Engineer: The target is an Activator of Hsp90 ATPase homologue 1/2-like C-terminal domain-containing protein, and the binder is a 92-residue minibinder.

Target sequence: MEKILSAKASIQIQKPIDQVFEAIINPTQMNHYFIEHGSGPLETDITIQWKFPEFDGQFPVTGKQIRHNEYISFDWSGGSEGMLVEIHLETYPNNSTVVRITEQQMPVSESGIQQAIGQTEGWANFLACLKAYLEYGINLRTGAFDFMKKTS

Starting binder sequence: SLRREAREFIREVIESVRRRAEELSANEALREFRSALRELARRFSGLPRSELISFMREFMYEFAAAKGFSPYGFAMLKREYNKLRKEVERAQ

The predicted pose of the binder on its target:
Amino acid sequence: MEKILSAKASIQIQKPIDQVFEAIINPTQMNHYFIEHGSGPLETDITIQWKFPEFDGQFPVTGKQIRHNEYISFDWSGGSEGMLVEIHLETYPNNSTVVRITEQQMPVSESGIQQAIGQTEGWANFLACLKAYLEYGINLRTGAFDFMKKTS
Amino acid sequence: SLRREAREFIREVIESVRRRAEELSANEALREFRSALRELARRFSGLPRSELISFMREFMYEFAAAKGFSPYGFAMLKREYNKLRKEVERAQ
Repeated sequence: MEKILSAKASIQIQKPIDQVFEAIINPTQMNHYFIEHGSGPLETDITIQWKFPEFDGQFPVTGKQIRHNEYISFDWSGGSEGMLVEIHLETYPNNSTVVRITEQQMPVSESGIQQAIGQTEGWANFLACLKAYLEYGINLRTGAFDFMKKTS
Repeated sequence: SLRREAREFIREVIESVRRRAEELSANEALREFRSALRELARRFSGLPRSELISFMREFMYEFAAAKGFSPYGFAMLKREYNKLRKEVERAQ
């Protein structure tokens, strides 16, 4: 059995599952906490484009499986050697939702470990931004990666 | 050997990127990755195709670790790798 590494992150959001689900699949919501622009909603077998402010190019994102209020998966590798992201939603008491994200796969190696750490950091940031947007109407990502842009 | 030379090429680029990681913008790093990946594929095209692709994949992961990309940056590297890999697979 070949060993692989995965990135993992989770958070609890004090909003009902239908609002959390919609905020993830809908680019007109996602552009308030994660992307600058999205060409369309996440849909099974549809490739859309995400634009992030710190990069000039766009990211092709291909929906894999979308199950209403339960599960969202997509690949954003742009090719056959994929980067599969899985998002599980689960209802919790007091009108809240637990969101669990995994991304796979990275090789078991020093560089693969560093990649798993970095991807986990990125998805933890995504979840914090999503929570801030849904609970407080705040875009935490604004300016958050300006240090990665060309200064001159 | 070609294998040893390919590994040395990779090491040299990775060490340079690691030293400059905090100074390189995301777009500058992506440009350097694309250029170096294409140079790797061109210079070592004499390797068996599967071995060349393996070096390209190794380079991608090591570059990401050296620069310290978040998930968004790595996705861009993977996209570039997948594009060039398809070109290498078709070159024969």

Analyst: All structures and outcomes here are computed predictions, with nothing measured.

Engineer: The first variant is R79Q+Y81E, in the binder's fourth helix. Arg79 touches target Pro60 and hydrogen-bonds to the backbones of Gln58 and Ser77, while Tyr81 bonds to target Glu81. What happens?

Analyst: By the model, binding is about as likely as before, so neither edit is kept. Gln79 retains only the Pro60 contact, and the binder's new Glu81 finds no lasting partner. The lost hydrogen bonds seem to contribute little in this setting.

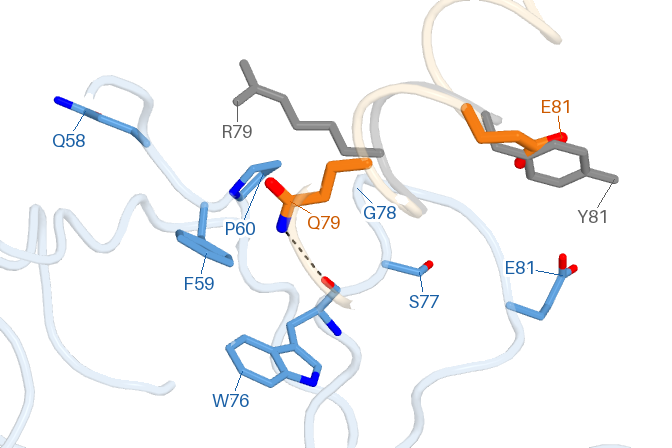
R79Q+Y81E near target Gln58, Pro60, Ser77 and Glu81, with old side chains gray, new ones orange and target residues blue. Dashes in these pictures mark polar contacts in a single prediction; the text goes by what most predictions agree on, which may be fewer bonds.

Engineer: What about A75S? Binder Ala75, in the same helix, sits against target Phe59, Trp76 and Met83.

Analyst: The predicted chance of binding holds steady, and Ala75 stays. Serine keeps all three contacts and adds a hydrogen bond to the Trp76 backbone. That bond may just repay the cost of putting a hydroxyl among hydrophobic side chains.

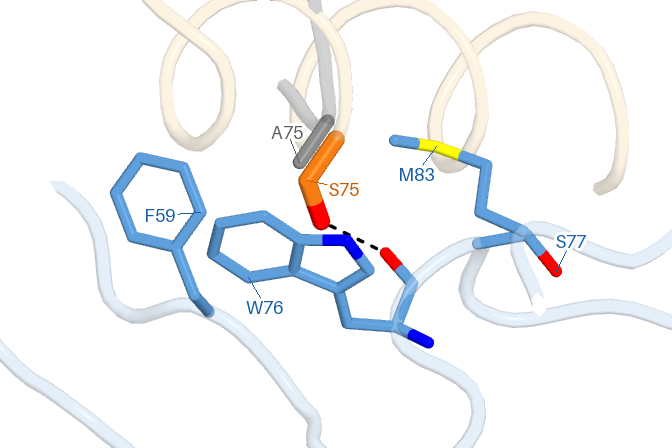
A75S with target Phe59, Trp76 and Met83.

Engineer: Next door, binder Phe74 rests on target Met83 and Gln115. How does F74Y fare?

Analyst: It is less likely to bind, by the model, and is dropped. The binder cannot be placed with confidence, so there are no reliable contacts to explain the loss. Tyrosine differs only by a hydroxyl, which might lack room or a hydrogen-bonding partner here.

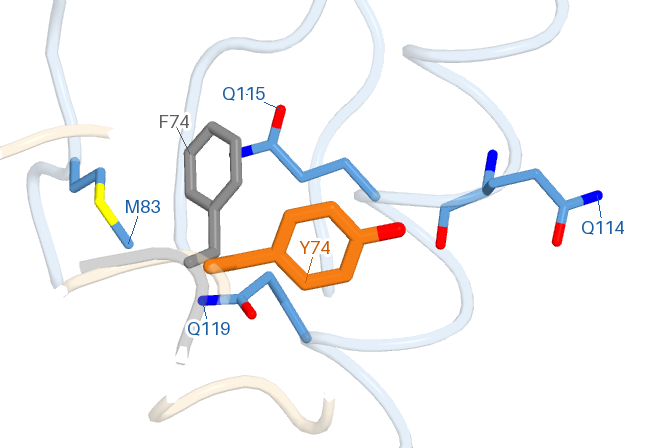
F74Y with target Met83, Gln114, Gln115 and Gln119.

Engineer: P71G changes the loop just before the fourth helix, where the proline touches target Trp76, Gln119 and Gly122. What follows?

Analyst: The model makes this variant more likely to bind, and it becomes the parent sequence. Gly71 forms a backbone hydrogen bond to Gln119. Binder Ser70 also bonds to the target's Gly118 backbone, and binder Phe69 reaches target Met148. Removing the ring frees a backbone NH and allows more conformations, which probably lets the loop settle against the target helix.

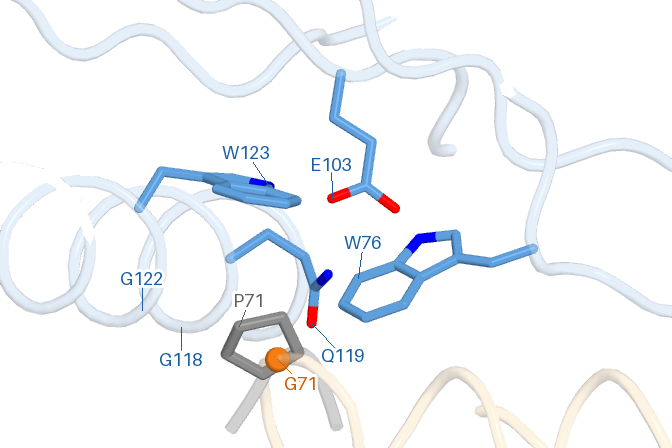
P71G with target Trp76, Gly118, Gln119 and Gly122.

Engineer: With Gly71 in place, consider M76Y. Binder Met76, in the fourth helix, lies against target Phe55 and Phe59.

Analyst: The variant is no more or less likely to bind in the model, so methionine remains. Tyr76 spreads across Phe52, Phe55, Gly57, Gln58 and Phe59, bonding to the backbones of Phe52 and Gly57. However, binder Lys78, Arg79 and Asn82 each lose a bond to the target backbone, which may offset the gains.

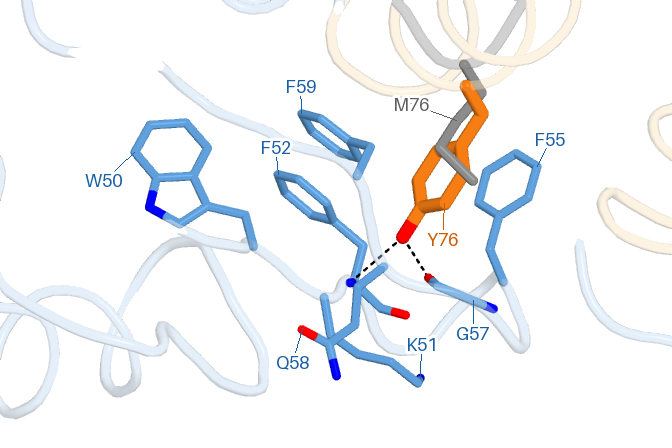
M76Y with target Phe52, Phe55, Gly57, Gln58 and Phe59.

Engineer: And R79N? In the parent sequence, Arg79 touches target Phe59 and Pro60 and shares a backbone hydrogen bond with Ser77.

Analyst: This variant is far more likely to bind, by the model, and the edit is carried forward. Asn79 contacts Phe59 and Ser77 and hydrogen-bonds to the backbones of Trp76 and Gly78. Further along the helix, binder Arg85 bonds to target Ser80, and Lys86 to the Gly78 backbone. A short amide seems to have the right reach for this stretch of main chain. The longer glutamine made no such bonds, though it came with another edit and an earlier parent sequence.

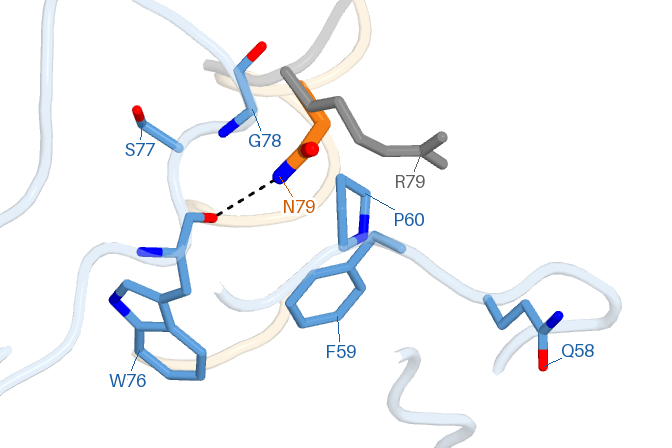
R79N with target Phe59, Pro60, Trp76, Ser77 and Gly78.

Engineer: The parent sequence now carries P71G+R79N. What does S70N do in the loop, where binder Ser70 touches target Gly118?

Analyst: Predicted binding is essentially unchanged, and Ser70 stays. Asn70 keeps the Gly118 contact and adds a hydrogen bond to target Glu121, while binder Asn79 loses touch with Phe59. The new bond may be worth little if water serves those polar groups equally well.

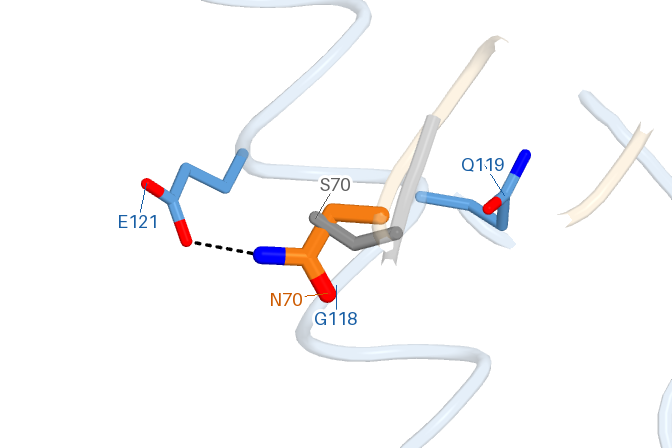
S70N with target Gly118, Gln119 and Glu121.

Engineer: A26L is in the binder's second helix. Ala26 touches target Phe55 and Met148, with a backbone-to-backbone bond to the latter.

Analyst: The model rates it about as likely to bind as the parent sequence, which stands. Leu26 preserves the backbone bond and contacts Glu54 and Phe55, but binder Phe69 loses both Phe55 and Met148. The larger side chain appears to gain contact at another residue's expense.

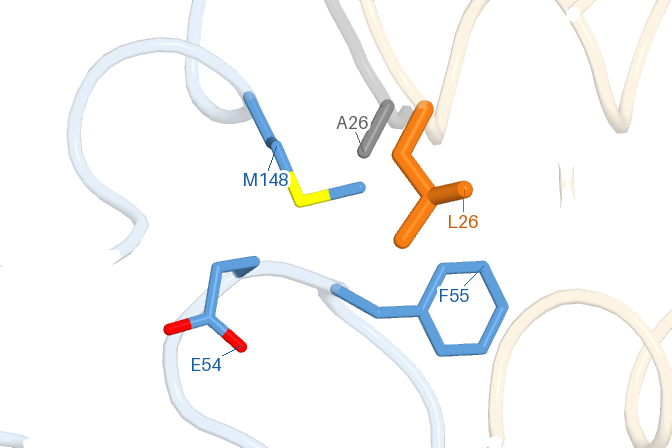
A26L with target Glu54, Phe55 and Met148.

Engineer: Binder Tyr72, at the start of the fourth helix, touches target Phe52, Glu54, Phe55, Trp76 and Met148, and hydrogen-bonds to Glu54. What comes of Y72A?

Analyst: There is no real shift in the modelled likelihood of binding, and the edit is not adopted. Ala72 touches only Phe52, while binder Met76 picks up target Gly57. Despite its many neighbours, the tyrosine apparently brings little net benefit. The contacts alone don't explain why.

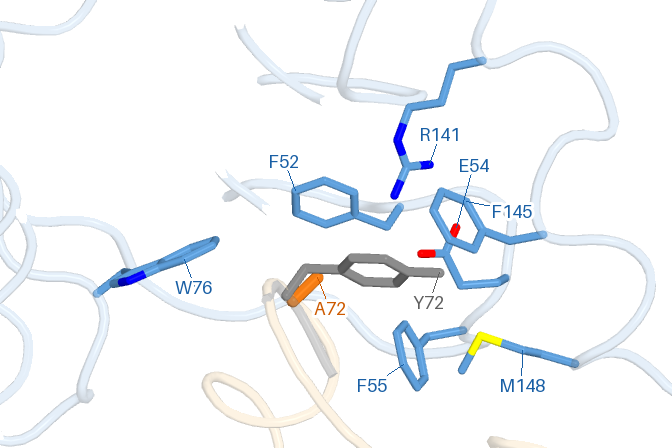
Y72A with target Phe52, Glu54, Phe55, Trp76 and Met148.

Engineer: Y72P+K78F replaces that same tyrosine along with binder Lys78, which lies against target Ser77, Glu81 and Met83 and bonds to the Glu81 backbone. How does the pair do?

Analyst: Together they make binding more likely, by the model, and both join the parent sequence. Pro72 touches Phe52 and Trp76, and Phe78 covers Ser77, Gly82 and Met83. Binder Arg57 and Tyr81 lose their polar links to target Glu81. Proline often suits a helix's first turn, and phenylalanine offers a broad nonpolar face to Met83. Either could help, but neither edit appears alone, so the credit can't be divided.

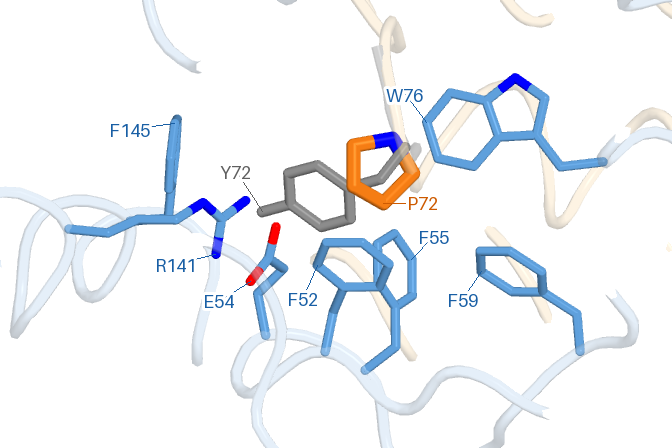
Y72P with target Phe52, Glu54, Phe55 and Trp76.

Engineer: Now take E62H+F69T. Binder Glu62, in the third helix, only grazes target Ser111, while Phe69 in the loop contacts target Phe55 and Met148.

Analyst: The predicted odds of binding stay level, and both edits are set aside. His62 is just as marginal at Ser111, and Thr69 has no consistent contact with the target. The aromatic ring seems dispensable in this pairing, perhaps because binder Ala26 touches the same two residues.

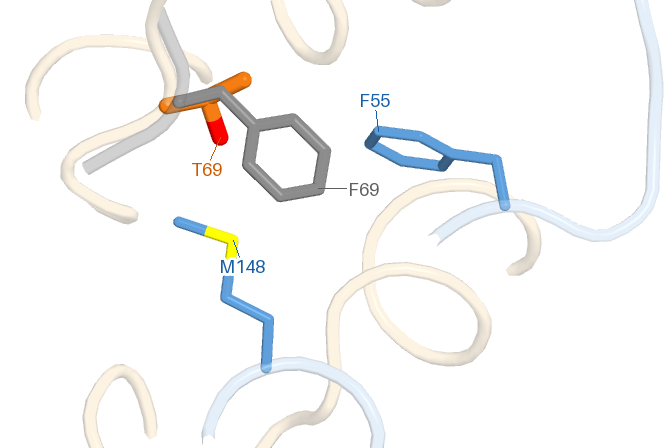
F69T with target Phe55 and Met148.

Engineer: Binder Leu30, in the second helix, just brushes target Phe55. Does L30I change anything?

Analyst: It is about equally likely to bind, by the model, so leucine is retained. Ile30 makes fuller contact with Phe55, and binder Pro72 reaches target Phe59. Exchanging similar hydrophobic side chains at the edge of this patch probably changes too little to matter.

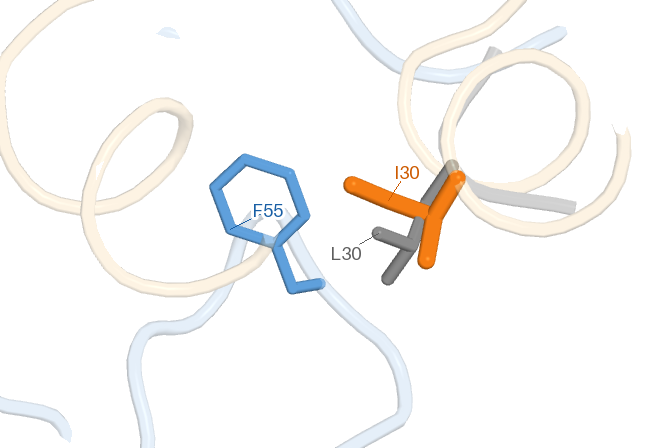
L30I with target Phe55.

Engineer: What about F78Y+N82S, both in the fourth helix? Phe78 covers target Ser77, Gly82 and Met83. Asn82 touches target Gly78 and bonds to both the backbone and side chain of Ser77.

Analyst: The model puts its chance of binding on a par with the parent sequence, which is kept. Tyr78 holds the same contacts and adds target Ser80. Ser82 keeps Gly78 and the Ser77 backbone bond, trading the side-chain bond for one to Ser80, while binder Asn79 loses its backbone bond to Ser77. This looks like an even exchange of polar contacts.

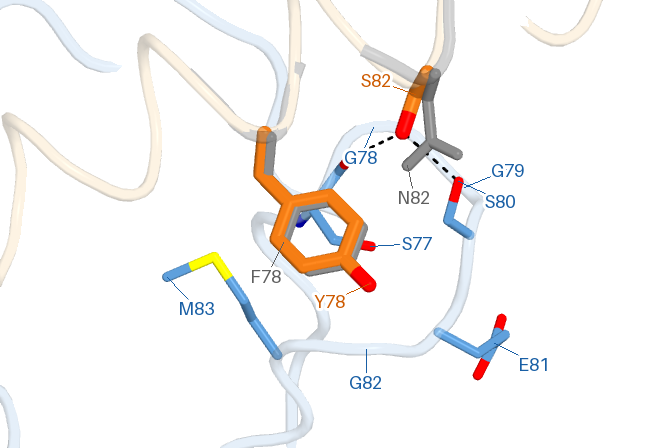
F78Y+N82S with target Ser77, Gly78, Ser80, Gly82 and Met83.

Engineer: E28F+F78Y makes the same swap over target Ser77, Gly82 and Met83. It also replaces binder Glu28, in the second helix, which forms a salt bridge with target Lys150.

Analyst: Binding comes out neither more nor less likely in the model, so neither edit goes forward. Phe28 gives up the salt bridge and touches Ser152 at the target's C-terminus, and Tyr78 matches the phenylalanine's contacts. The bridge seems nonessential, and both pairings suggest that position 78 accepts a hydroxyl.

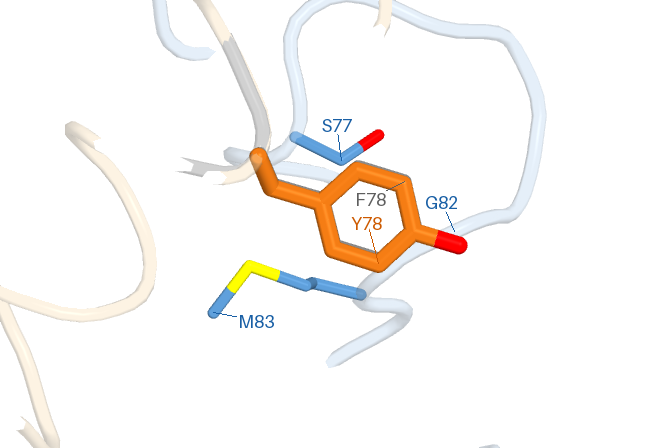
F78Y with target Ser77, Gly82 and Met83.

Engineer: Binder Ala75 still sits against target Phe59, Trp76 and Met83. What happens with A75M?

Analyst: By the model, the variant is less likely to bind, and alanine stays. Met75 touches Trp76 and Ser77 but no longer Phe59 or Met83. Binder Phe74 also loses Met83, and Phe78 loses Gly82. Since serine is tolerated here, size is the likely problem: a long side chain may keep the helix from seating closely.

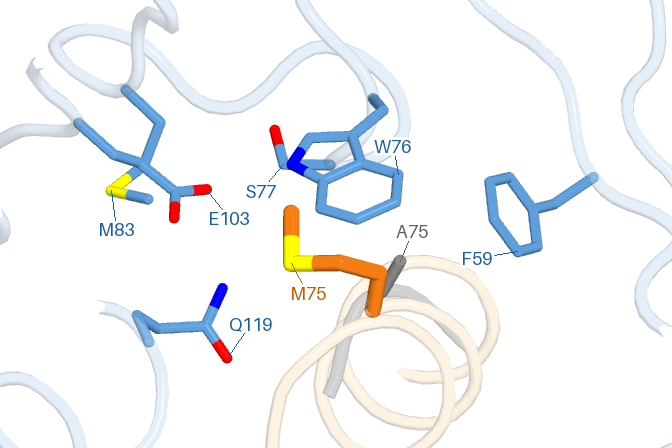
A75M with target Phe59, Trp76, Ser77 and Met83.

Engineer: And S70I, in the loop where binder Ser70 touches target Gly118?

Analyst: The predicted likelihood of binding hardly moves, and serine is kept. Ile70 contacts Gly118 and Glu121, while binder Pro72 loses target Trp76. With serine, asparagine and isoleucine all performing alike, this position appears permissive.

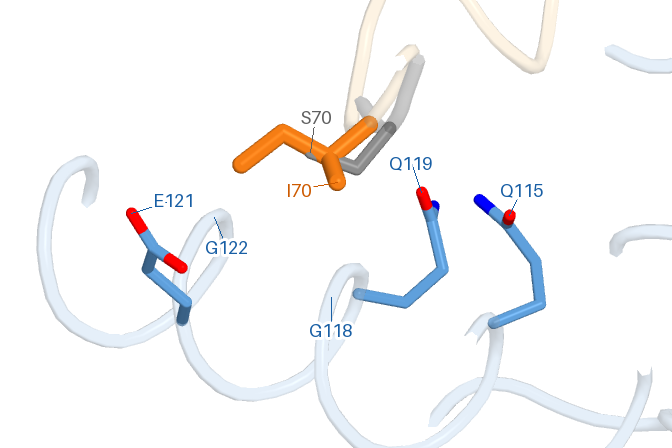
S70I with target Gly118, Gln119 and Glu121.

Engineer: Which design is best overall?

Analyst: The one carrying P71G+Y72P+K78F+R79N. It has a confidently predicted interface and, by the model, is far more likely to bind than the starting design.

Final binder sequence: SLRREAREFIREVIESVRRRAEELSANEALREFRSALRELARRFSGLPRSELISFMREFMYEFAAAKGFSGPGFAMLFNEYNKLRKEVERAQ

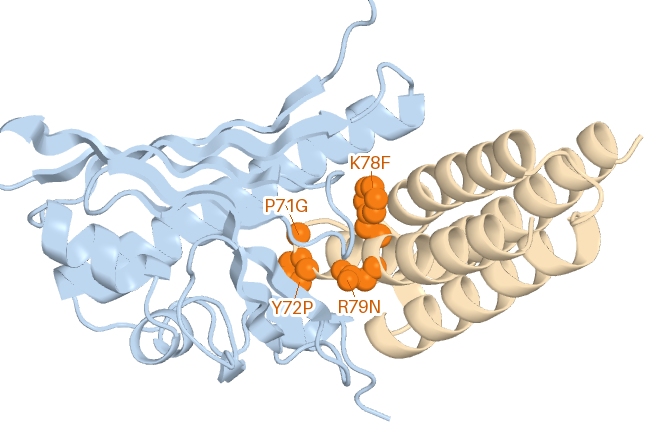
The final complex, with the target pale blue, the binder pale orange and side chains that differ from the start as orange spheres.

Engineer: So what does this target want from a binder?

Analyst: The predictions favor a close fit of the fourth helix and its preceding loop against target Phe59, Trp76 through Met83, and the helix bearing Gln119. On the binder, they favor glycine at 71 for a backbone bond to Gln119, phenylalanine at 74 against Met83, and a small residue at 75. The largest predicted gain comes from asparagine at 79, whose short amide can reach the target backbone around Trp76 and Gly78. Proline at 72 and an aromatic ring at 78 are favored as a pair.

Binder positions 26, 28, 30, 69, 70, 76 and 82 touch the target but accept the substitutions tried, and extra contacts there bring no clear predicted gain. The predictions argue against tyrosine at 74 and a side chain as long as methionine at 75, and they prefer to avoid proline at 71 and arginine at 79.